User: The target is a nucleotidyltransferase family protein from Ignavibacteria.

Target sequence: MDKTEIQYLLKKNMHKLESMFGVTNIGLFGSYARDENNEQSDIDIVVEVMGADLFLMASLKNYLENIFQKKVDIVRLRKNMNNLLKKRIEQNALYVR

Starting binder: NLETLVKVFKTNVIDDPEEMVESVAQVVARLMNPDASPEEREFYESLADYLIDIVLPYVPPEKIEEIARRMGTPEARKLLEMIREAAQ

Predicted structure:
């Protein structure tokens, strides 16, 4: 599983991501986006969603884990997020759409 | 499951006191649902208790009360009752 495959699967599922989970924007960041991943690396996904719904976010994580067959860390983009994390996202995120 | 919900909370919510209180209130709303099964009630109660334990080091009780009063919902009032009971 590489970044090209991840981006393809995100694009392929965008309709469902929007309709089922309220995703307005989604991207890949972290080690997979930098081609620095290994077998133990989680797939780091940044999303923009309407509101902070804990259960919806958990369902989205499970949905993507089933698609990728790997652990997924989902980070919701927000104004008051950790500055180091925000910077990592800004520097290397690969958004689809 | 419990592990997924807790990880999502810690990654996405823990840096905003208002979102923390609102998220726990969402769990409490599910606990208050009259159609929930006994197993679901036990799960949501356990989750709420666990998340409250995470929140209390980050948000003073007075701030939690302020946020809950602004929400003005039944689940926010129930959350305050649960916190008071835990303190006794």
């Amino acid at each position: 599983m590489d970044k090209t495959e991840i981006q393809y699967l995100l694009k392929k599922n965008m309709h469902k991501l929007e309709s089922m989970f309220g995703v307005t924007n989604i991207g890949l960041f972290g080690s997979y986006a930098r081609d620095e991943n290994n077998e133990q690396s989680d797939i780091d996904i940044v999303v923009e969603v309407m509101g902070a719904d804990l259960f919806l976010m958990a369902s989205l994580k499970n949905y993507l884990e089933n698609i990728f067959q790997k652990k997924v860390d989902i980070v919701r983009l927000r104004k008051n997020m950790n500055n180091l994390l925000k910077k990592r996202i800004e520097q290397n995120a690969l958004y689809v759409r | 499951n419990l592990e997924t919900l807790v990880k999502v909370f810690k990654t996405n919510v823990i840096d905003d006191p208002e979102e923390m209180v609102e998220s726990v209130a969402q769990v409490v709303a599910r606990l208050m649902n009259p159609d929930a099964s006994p197993e679901e009630r036990e799960f949501y109660e356990s989750l709420a208790d666990y998340l409250i334990d995470i929140v209390l080091p980050y948000v003073p009780p007075e701030k939690i009360e302020e946020i809950a009063r602004r929400m003005g919902t039944p689940e926010a009032r129930k959350l305050l009752e649960m916190i008071r009971e835990a303190a006794q």

The structures and binding effects here are model predictions, so experiments might show something different.

If Leu5Arg were the binder's only change, would binding remain the same?

Reply: No, predicted binding falls sharply. Leu5, in the binder's first helix, rests against the target's Leu54, Phe55 and Ala58. With arginine, the model cannot place the binder reliably, probably because this nonpolar patch offers nothing to offset a buried charge.

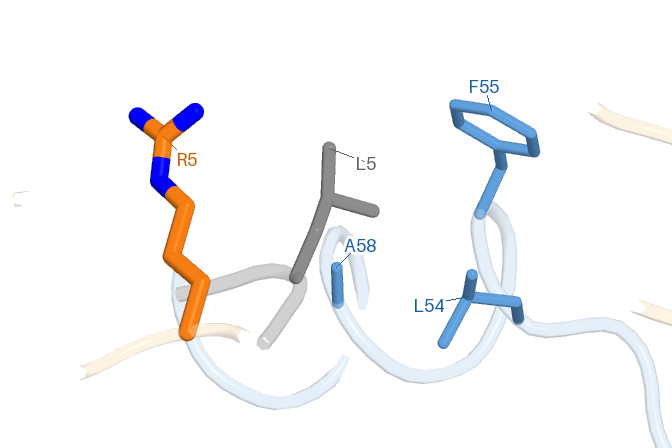
Leu5Arg is overlaid on the earlier pose, with the old side chain gray, the new one orange, and target Leu54, Phe55 and Ala58 blue. Each close-up shows one of several predicted models, with close polar atoms joined by dashes; the text goes by what most predictions agree on, which may be fewer bonds.

User: Do Asp16Glu, Arg30His and Leu47Ala together tighten or loosen the starting complex?

Reply: They greatly loosen the modelled complex. Originally, the binder's loop residue Asp16 hydrogen-bonds to target Asn80, while its Arg30 and Leu47 lie against target Phe55. The mutant has no dependable placement. Reduced cover for that aromatic ring may contribute, but the three effects cannot be separated.

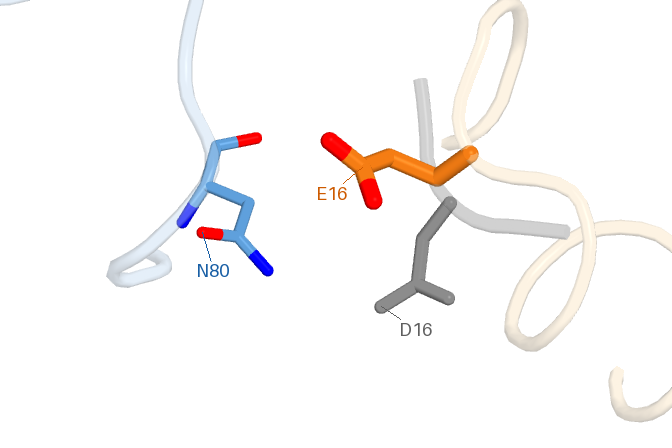
Asp16Glu is shown with target Asn80.

User: In which direction does Val8Ser push binding?

Reply: Steeply downward, in the prediction. Binder Val8, in the first helix, nestles against target Leu54, Met57 and Ala58, and serine leaves the docking uncertain. Being smaller and polar, it probably fills this hydrophobic space poorly.

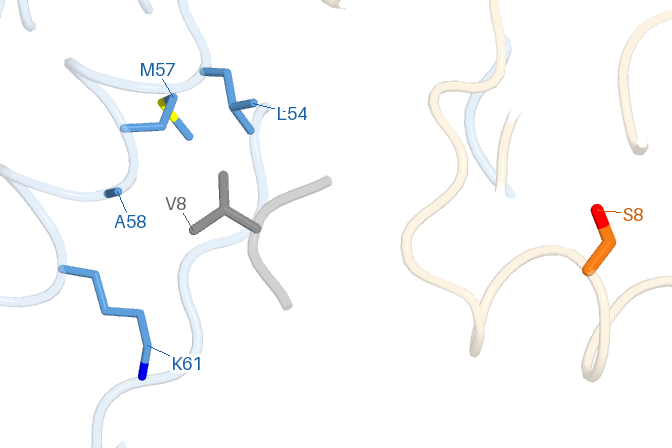
Val8Ser is overlaid on the earlier pose beside target Leu54, Met57, Ala58 and Lys61.

User: Would Asp49Gln strengthen the binder's grip?

Reply: No, predicted binding stays roughly where it was. Neither residue at this third-helix position keeps contact with the target. Binder Leu47 loses its contact with target Phe55 at no evident cost.

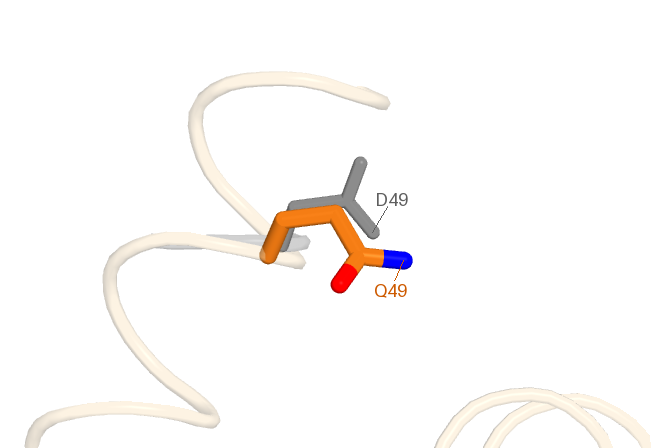
Asp49Gln is shown with no target residue nearby.

User: Is the Asp49Asn mutant worth pursuing?

Reply: Not for binding, which is predicted to be about unchanged. Asparagine also stays off the target. Binder Asp15 gains contact with target Asn80, and binder Leu47 again leaves target Phe55, suggesting that the Leu47 contact is dispensable.

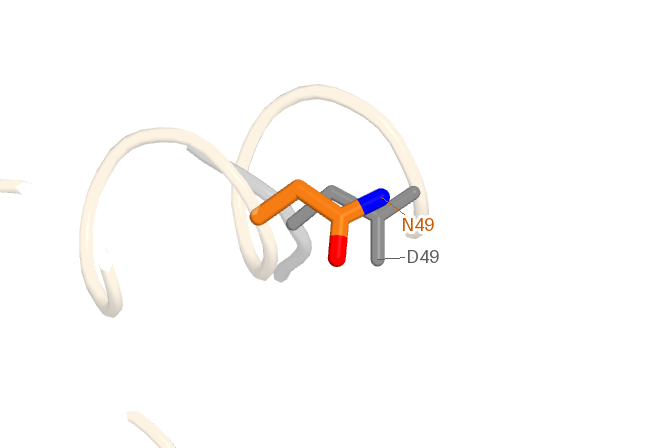
Asp49Asn is shown with no target residue in range.

User: Choose one label for Ser46Asn: beneficial, detrimental or neutral.

Reply: Neutral, in the model. Neither polar side chain engages the target steadily from this site on the binder's third helix. The starting binder remains the best design so far.

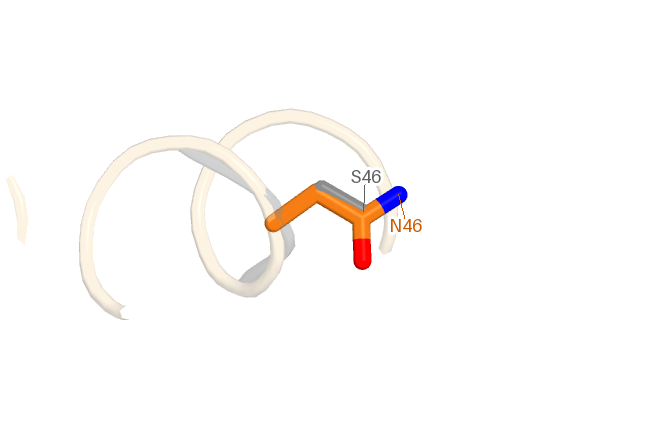
Ser46Asn is shown without neighboring target residues.

User: If Leu5Arg, Lys7Glu and Asp15Phe were the only differences, would binding remain the same?

Reply: No, it is predicted to drop greatly, with no reliable bound arrangement. Besides replacing the hydrophobic Leu5, this removes the binder side chains that form salt bridges from Lys7 to target Asp73 and from Asp15 to target Arg78. Leu5Arg is very damaging alone, so the cost of the other two is unknown.

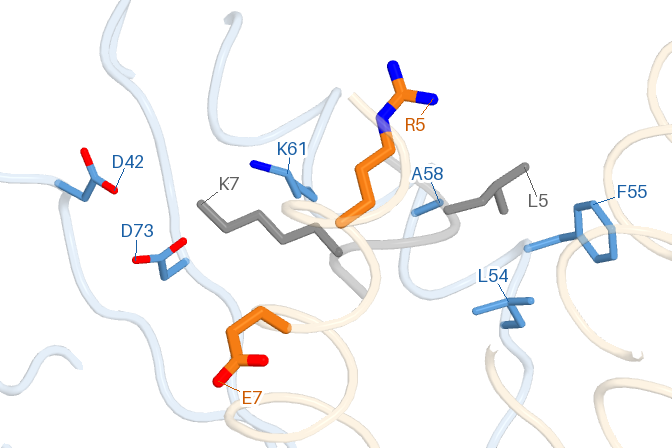
Leu5Arg and Lys7Glu are overlaid on the earlier pose near target Leu54, Phe55, Ala58, Lys61 and Asp73.

User: Does Tyr44Val tighten or loosen the complex?

Reply: It loosens the modelled complex. Tyr44 reaches from the binder's third helix to target Phe55, whereas valine makes no lasting contact. It is probably too short to replace the packing between two aromatic rings.

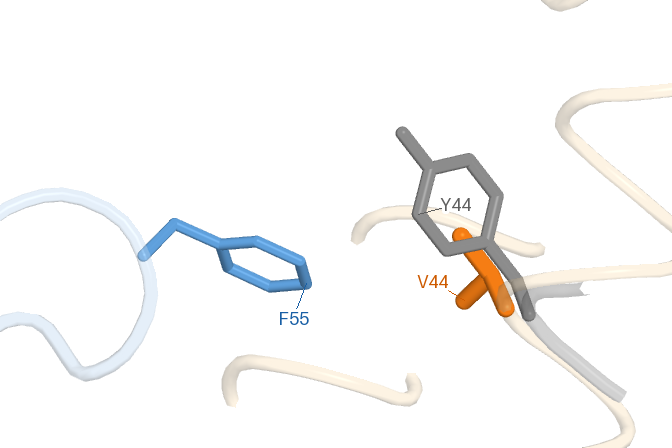
Tyr44Val is shown with target Phe55.

User: Which way do Phe9Ile, Val13Gln and Val27Trp push binding?

Reply: Far downward, by prediction. Beforehand, binder Phe9 grazes target Leu54, binder Val13 grazes target Arg78, and Val27, on the binder's second helix, sits against target Phe55. Afterward, the model finds no convincing fit. Tryptophan may crowd the target's ring, though no mutation here is tested alone.

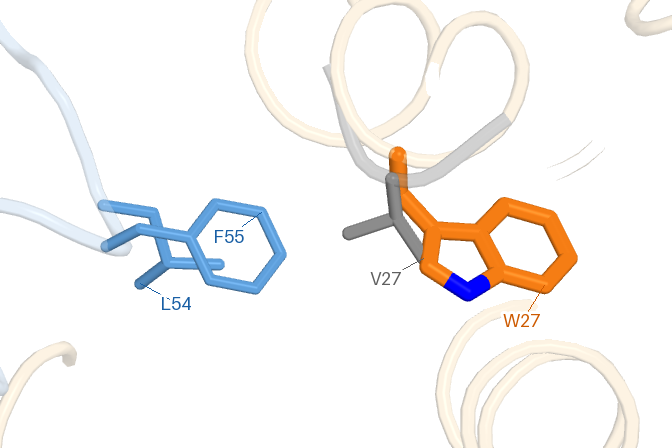
Val27Trp is overlaid on the earlier pose beside target Leu54 and Phe55.

User: Would Asn12Tyr, Arg30Asp and Leu47Tyr strengthen the grip?

Reply: No, the predicted grip is much weaker, and the binder's position becomes uncertain. Binder Asn12 normally hydrogen-bonds to the backbone of Ile74 and Arg76 in a target strand, a job suited to its compact amide. Tyrosine probably cannot reproduce that geometry, but the other mutations alter two contacts with target Phe55 and may share the blame.

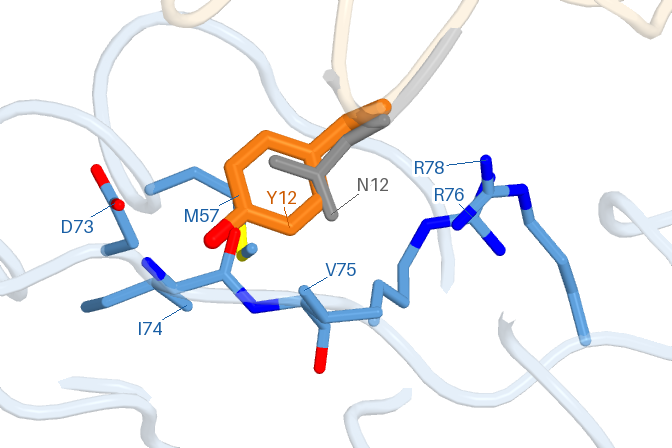
Asn12Tyr is overlaid on the earlier pose near target Met57, Ile74, Val75, Arg76 and Arg78.

User: Is the Phe9Trp mutant worth pursuing?

Reply: No, it is expected to bind worse. Phe9, in the binder's first helix, only brushes target Leu54, while tryptophan presses against it. That fuller contact does not explain the loss. The starting binder is still the best design so far.

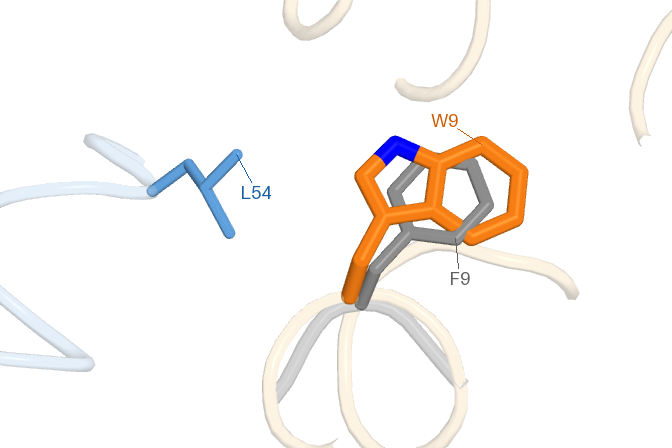
Phe9Trp is shown with target Leu54.

User: Is the combination of Thr4Ala, Glu22Arg and Phe43Met beneficial, detrimental or neutral?

Reply: Beneficial in the prediction, so all three carry forward into the best design so far. Binder Ala4 lies against target Ala58 and Lys61, as threonine did, while binder positions 22 and 43 have no stable target contact before or after.

Elsewhere, binder Lys7 now packs against target Lys61 without their positive charges sitting close, and binder Ser23 and Gln26 gain packing against target Leu54 and Phe55, respectively. The backbone of binder Asn12 loses its hydrogen bond to target Arg76, and binder Leu47 leaves target Phe55. Less repulsion and better packing may explain the gain, but no single mutation can be credited.

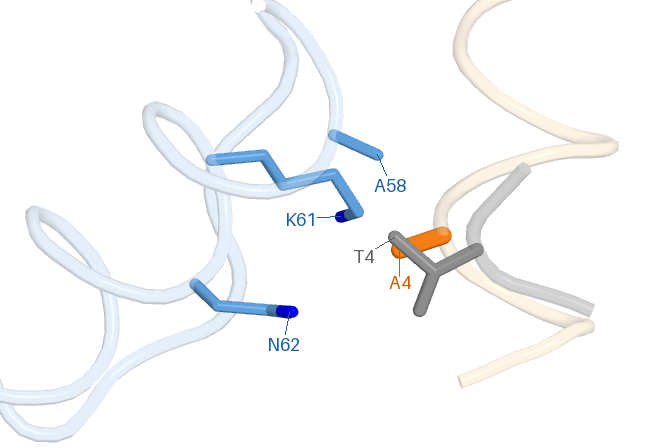
Thr4Ala is shown with target Ala58, Lys61 and Asn62.

User: If Glu85Arg were the only difference from that design, would binding remain the same?

Reply: Yes, predicted binding is about the same, and the mutation is not kept. Neither residue contacts the target consistently from the binder's fifth helix, which probably explains why reversing the charge matters little.

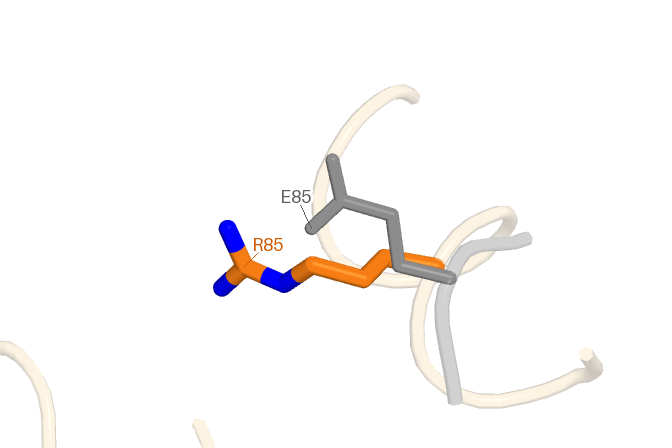
Glu85Arg is shown with no target residue close by.

User: Does Ser23Phe tighten or loosen the complex?

Reply: It tightens the modelled complex and joins the best design so far. Ser23, on the binder's second helix, touches target Leu54, while phenylalanine covers both Leu54 and Ala52. Its ring plausibly buries more of this nonpolar surface.

Other contacts shift too. Binder Val8 reaches target Lys61, and target Asn82 gains packing from binder Ile14 and a hydrogen bond from binder Asp15. Target Arg78 loses its bonds to binder Asp15 and the Thr11 backbone, and target Asn80 loses its hydrogen bond to binder Asp16.

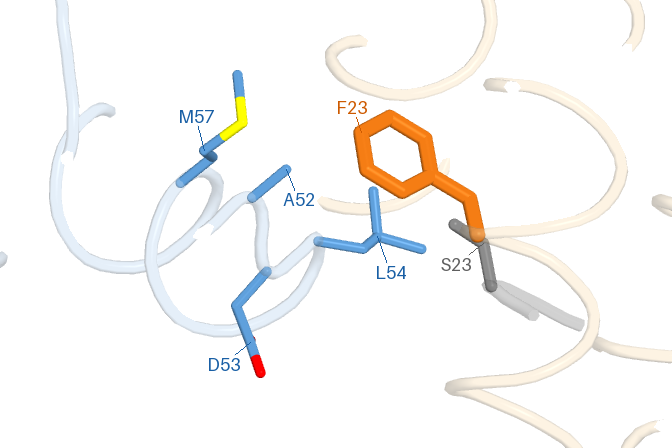
Ser23Phe is shown with target Ala52, Asp53, Leu54 and Met57.

User: In which direction do Lys7Ser, Thr11Arg and Glu40Gln push binding?

Reply: Sharply downward, in the model. Binder Lys7 has a salt bridge to target Asp73 and leans on target Lys61, whereas serine merely skims Lys61. Binder Thr11 lightly touches target Asp73, Ile74, Val75 and Leu85, while arginine packs against Asp73 and Val75 and takes over the bridge. Binder position 40 stays out of contact.

Meanwhile, binder Ile14 leaves target Asn82, and binder Glu19 loses its salt bridge to target Arg78. These losses may outweigh the new contacts.

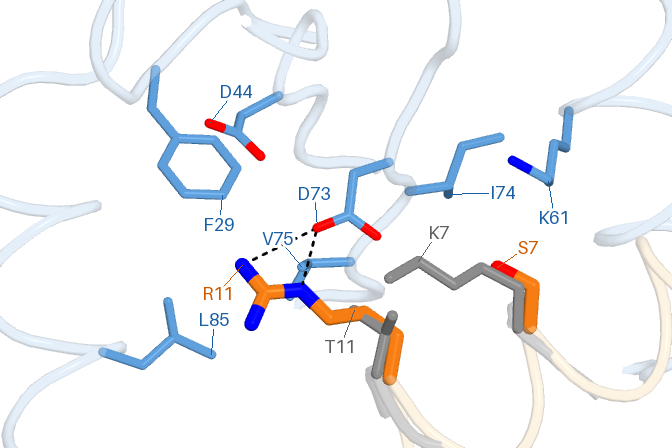
Thr11Arg and Lys7Ser are shown with target Lys61, Asp73, Ile74, Val75 and Leu85.

User: Would adding Thr11Arg, Glu45Asp and Tyr50Glu to the best design so far strengthen its grip?

Reply: No, the predicted grip weakens greatly. Binder Arg11 again bridges to target Asp73, and its backbone bonds to target Arg78. Binder Lys7, although retained, loses target Asp73 and Lys61 and approaches the like-charged target Lys71. Binder Ile14 again leaves target Asn82.

Binder positions 45 and 50 have no persistent target contact either way. Arg11 displacing useful interactions would fit both mutants containing it, although it is never tested alone.

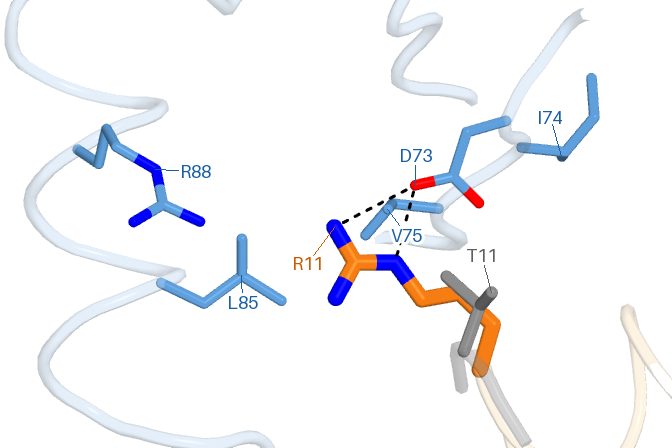
Thr11Arg is shown with target Asp73, Ile74, Val75, Leu85 and Arg88.

User: Is a mutant with Asp15Glu, Val27Ala and Arg30Ser worth pursuing?

Reply: No, it is predicted to bind far worse. In the best design so far, binder Asp15 hydrogen-bonds to target Asn82, and binder Val27 and Arg30 rest on target Phe55. The mutant cannot be docked with confidence. Shortening both neighbors of that ring probably exposes it, though the longer glutamate in the loop could also matter.

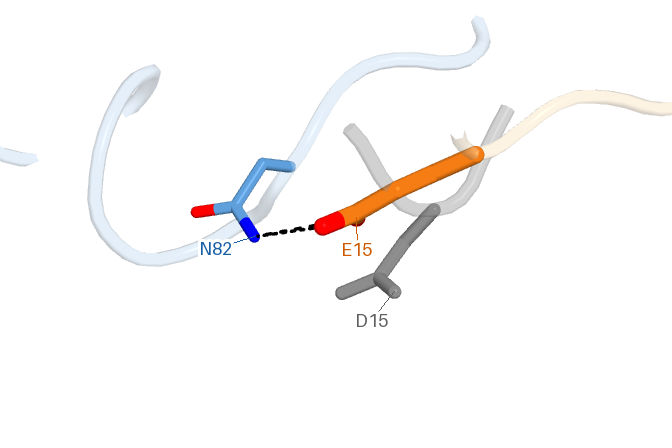
Asp15Glu is shown with target Asn82.

User: Which design is best overall?

Reply: The one carrying Thr4Ala, Glu22Arg, Ser23Phe and Phe43Met. Its predicted binding is far better than the starting binder's, and its interface is modelled with confidence.

Final sequence: NLEALVKVFKTNVIDDPEEMVRFVAQVVARLMNPDASPEEREMYESLADYLIDIVLPYVPPEKIEEIARRMGTPEARKLLEMIREAAQ

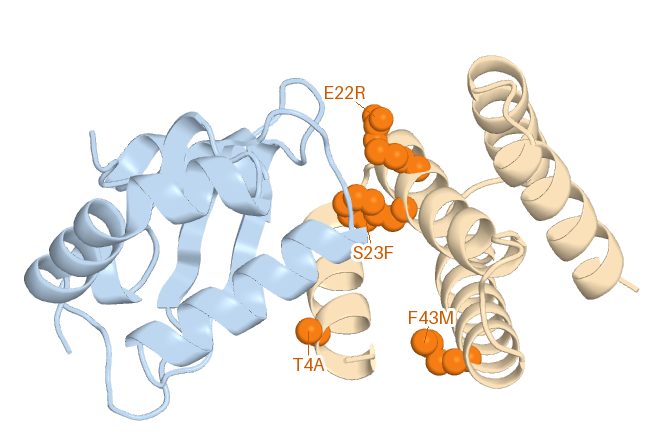
The final complex shows the target in pale blue and the binder in pale orange, with side chains changed from the start as orange spheres.

User: What does this target want from a binder?

Reply: The predictions favor close nonpolar packing around the target's Leu54, Phe55, Met57 and Ala58. That means aliphatic side chains at binder positions 5, 8 and 27, aromatic rings at 23 and 44, and probably a long side chain such as arginine at 30. Alanine suffices at position 4.

Around that core, the favored design uses the amides of its Asn12 and Gln26 to bond to the target's backbone. Binder Lys7 pairs with target Asp73, binder Asp16 with target Arg78, and binder Glu19 with target Arg76 and Arg78, while binder Ile14 and Asp15 meet target Asn82.

The predictions argue against putting charged or polar residues at binder positions 5 and 8, shortening Tyr44 or enlarging Phe9 to tryptophan. Less certainly, because the evidence comes from combined mutations, they disfavor arginine at binder position 11, a bulky replacement for Asn12, and changes to Val27 and Arg30, which help enclose the target's Phe55.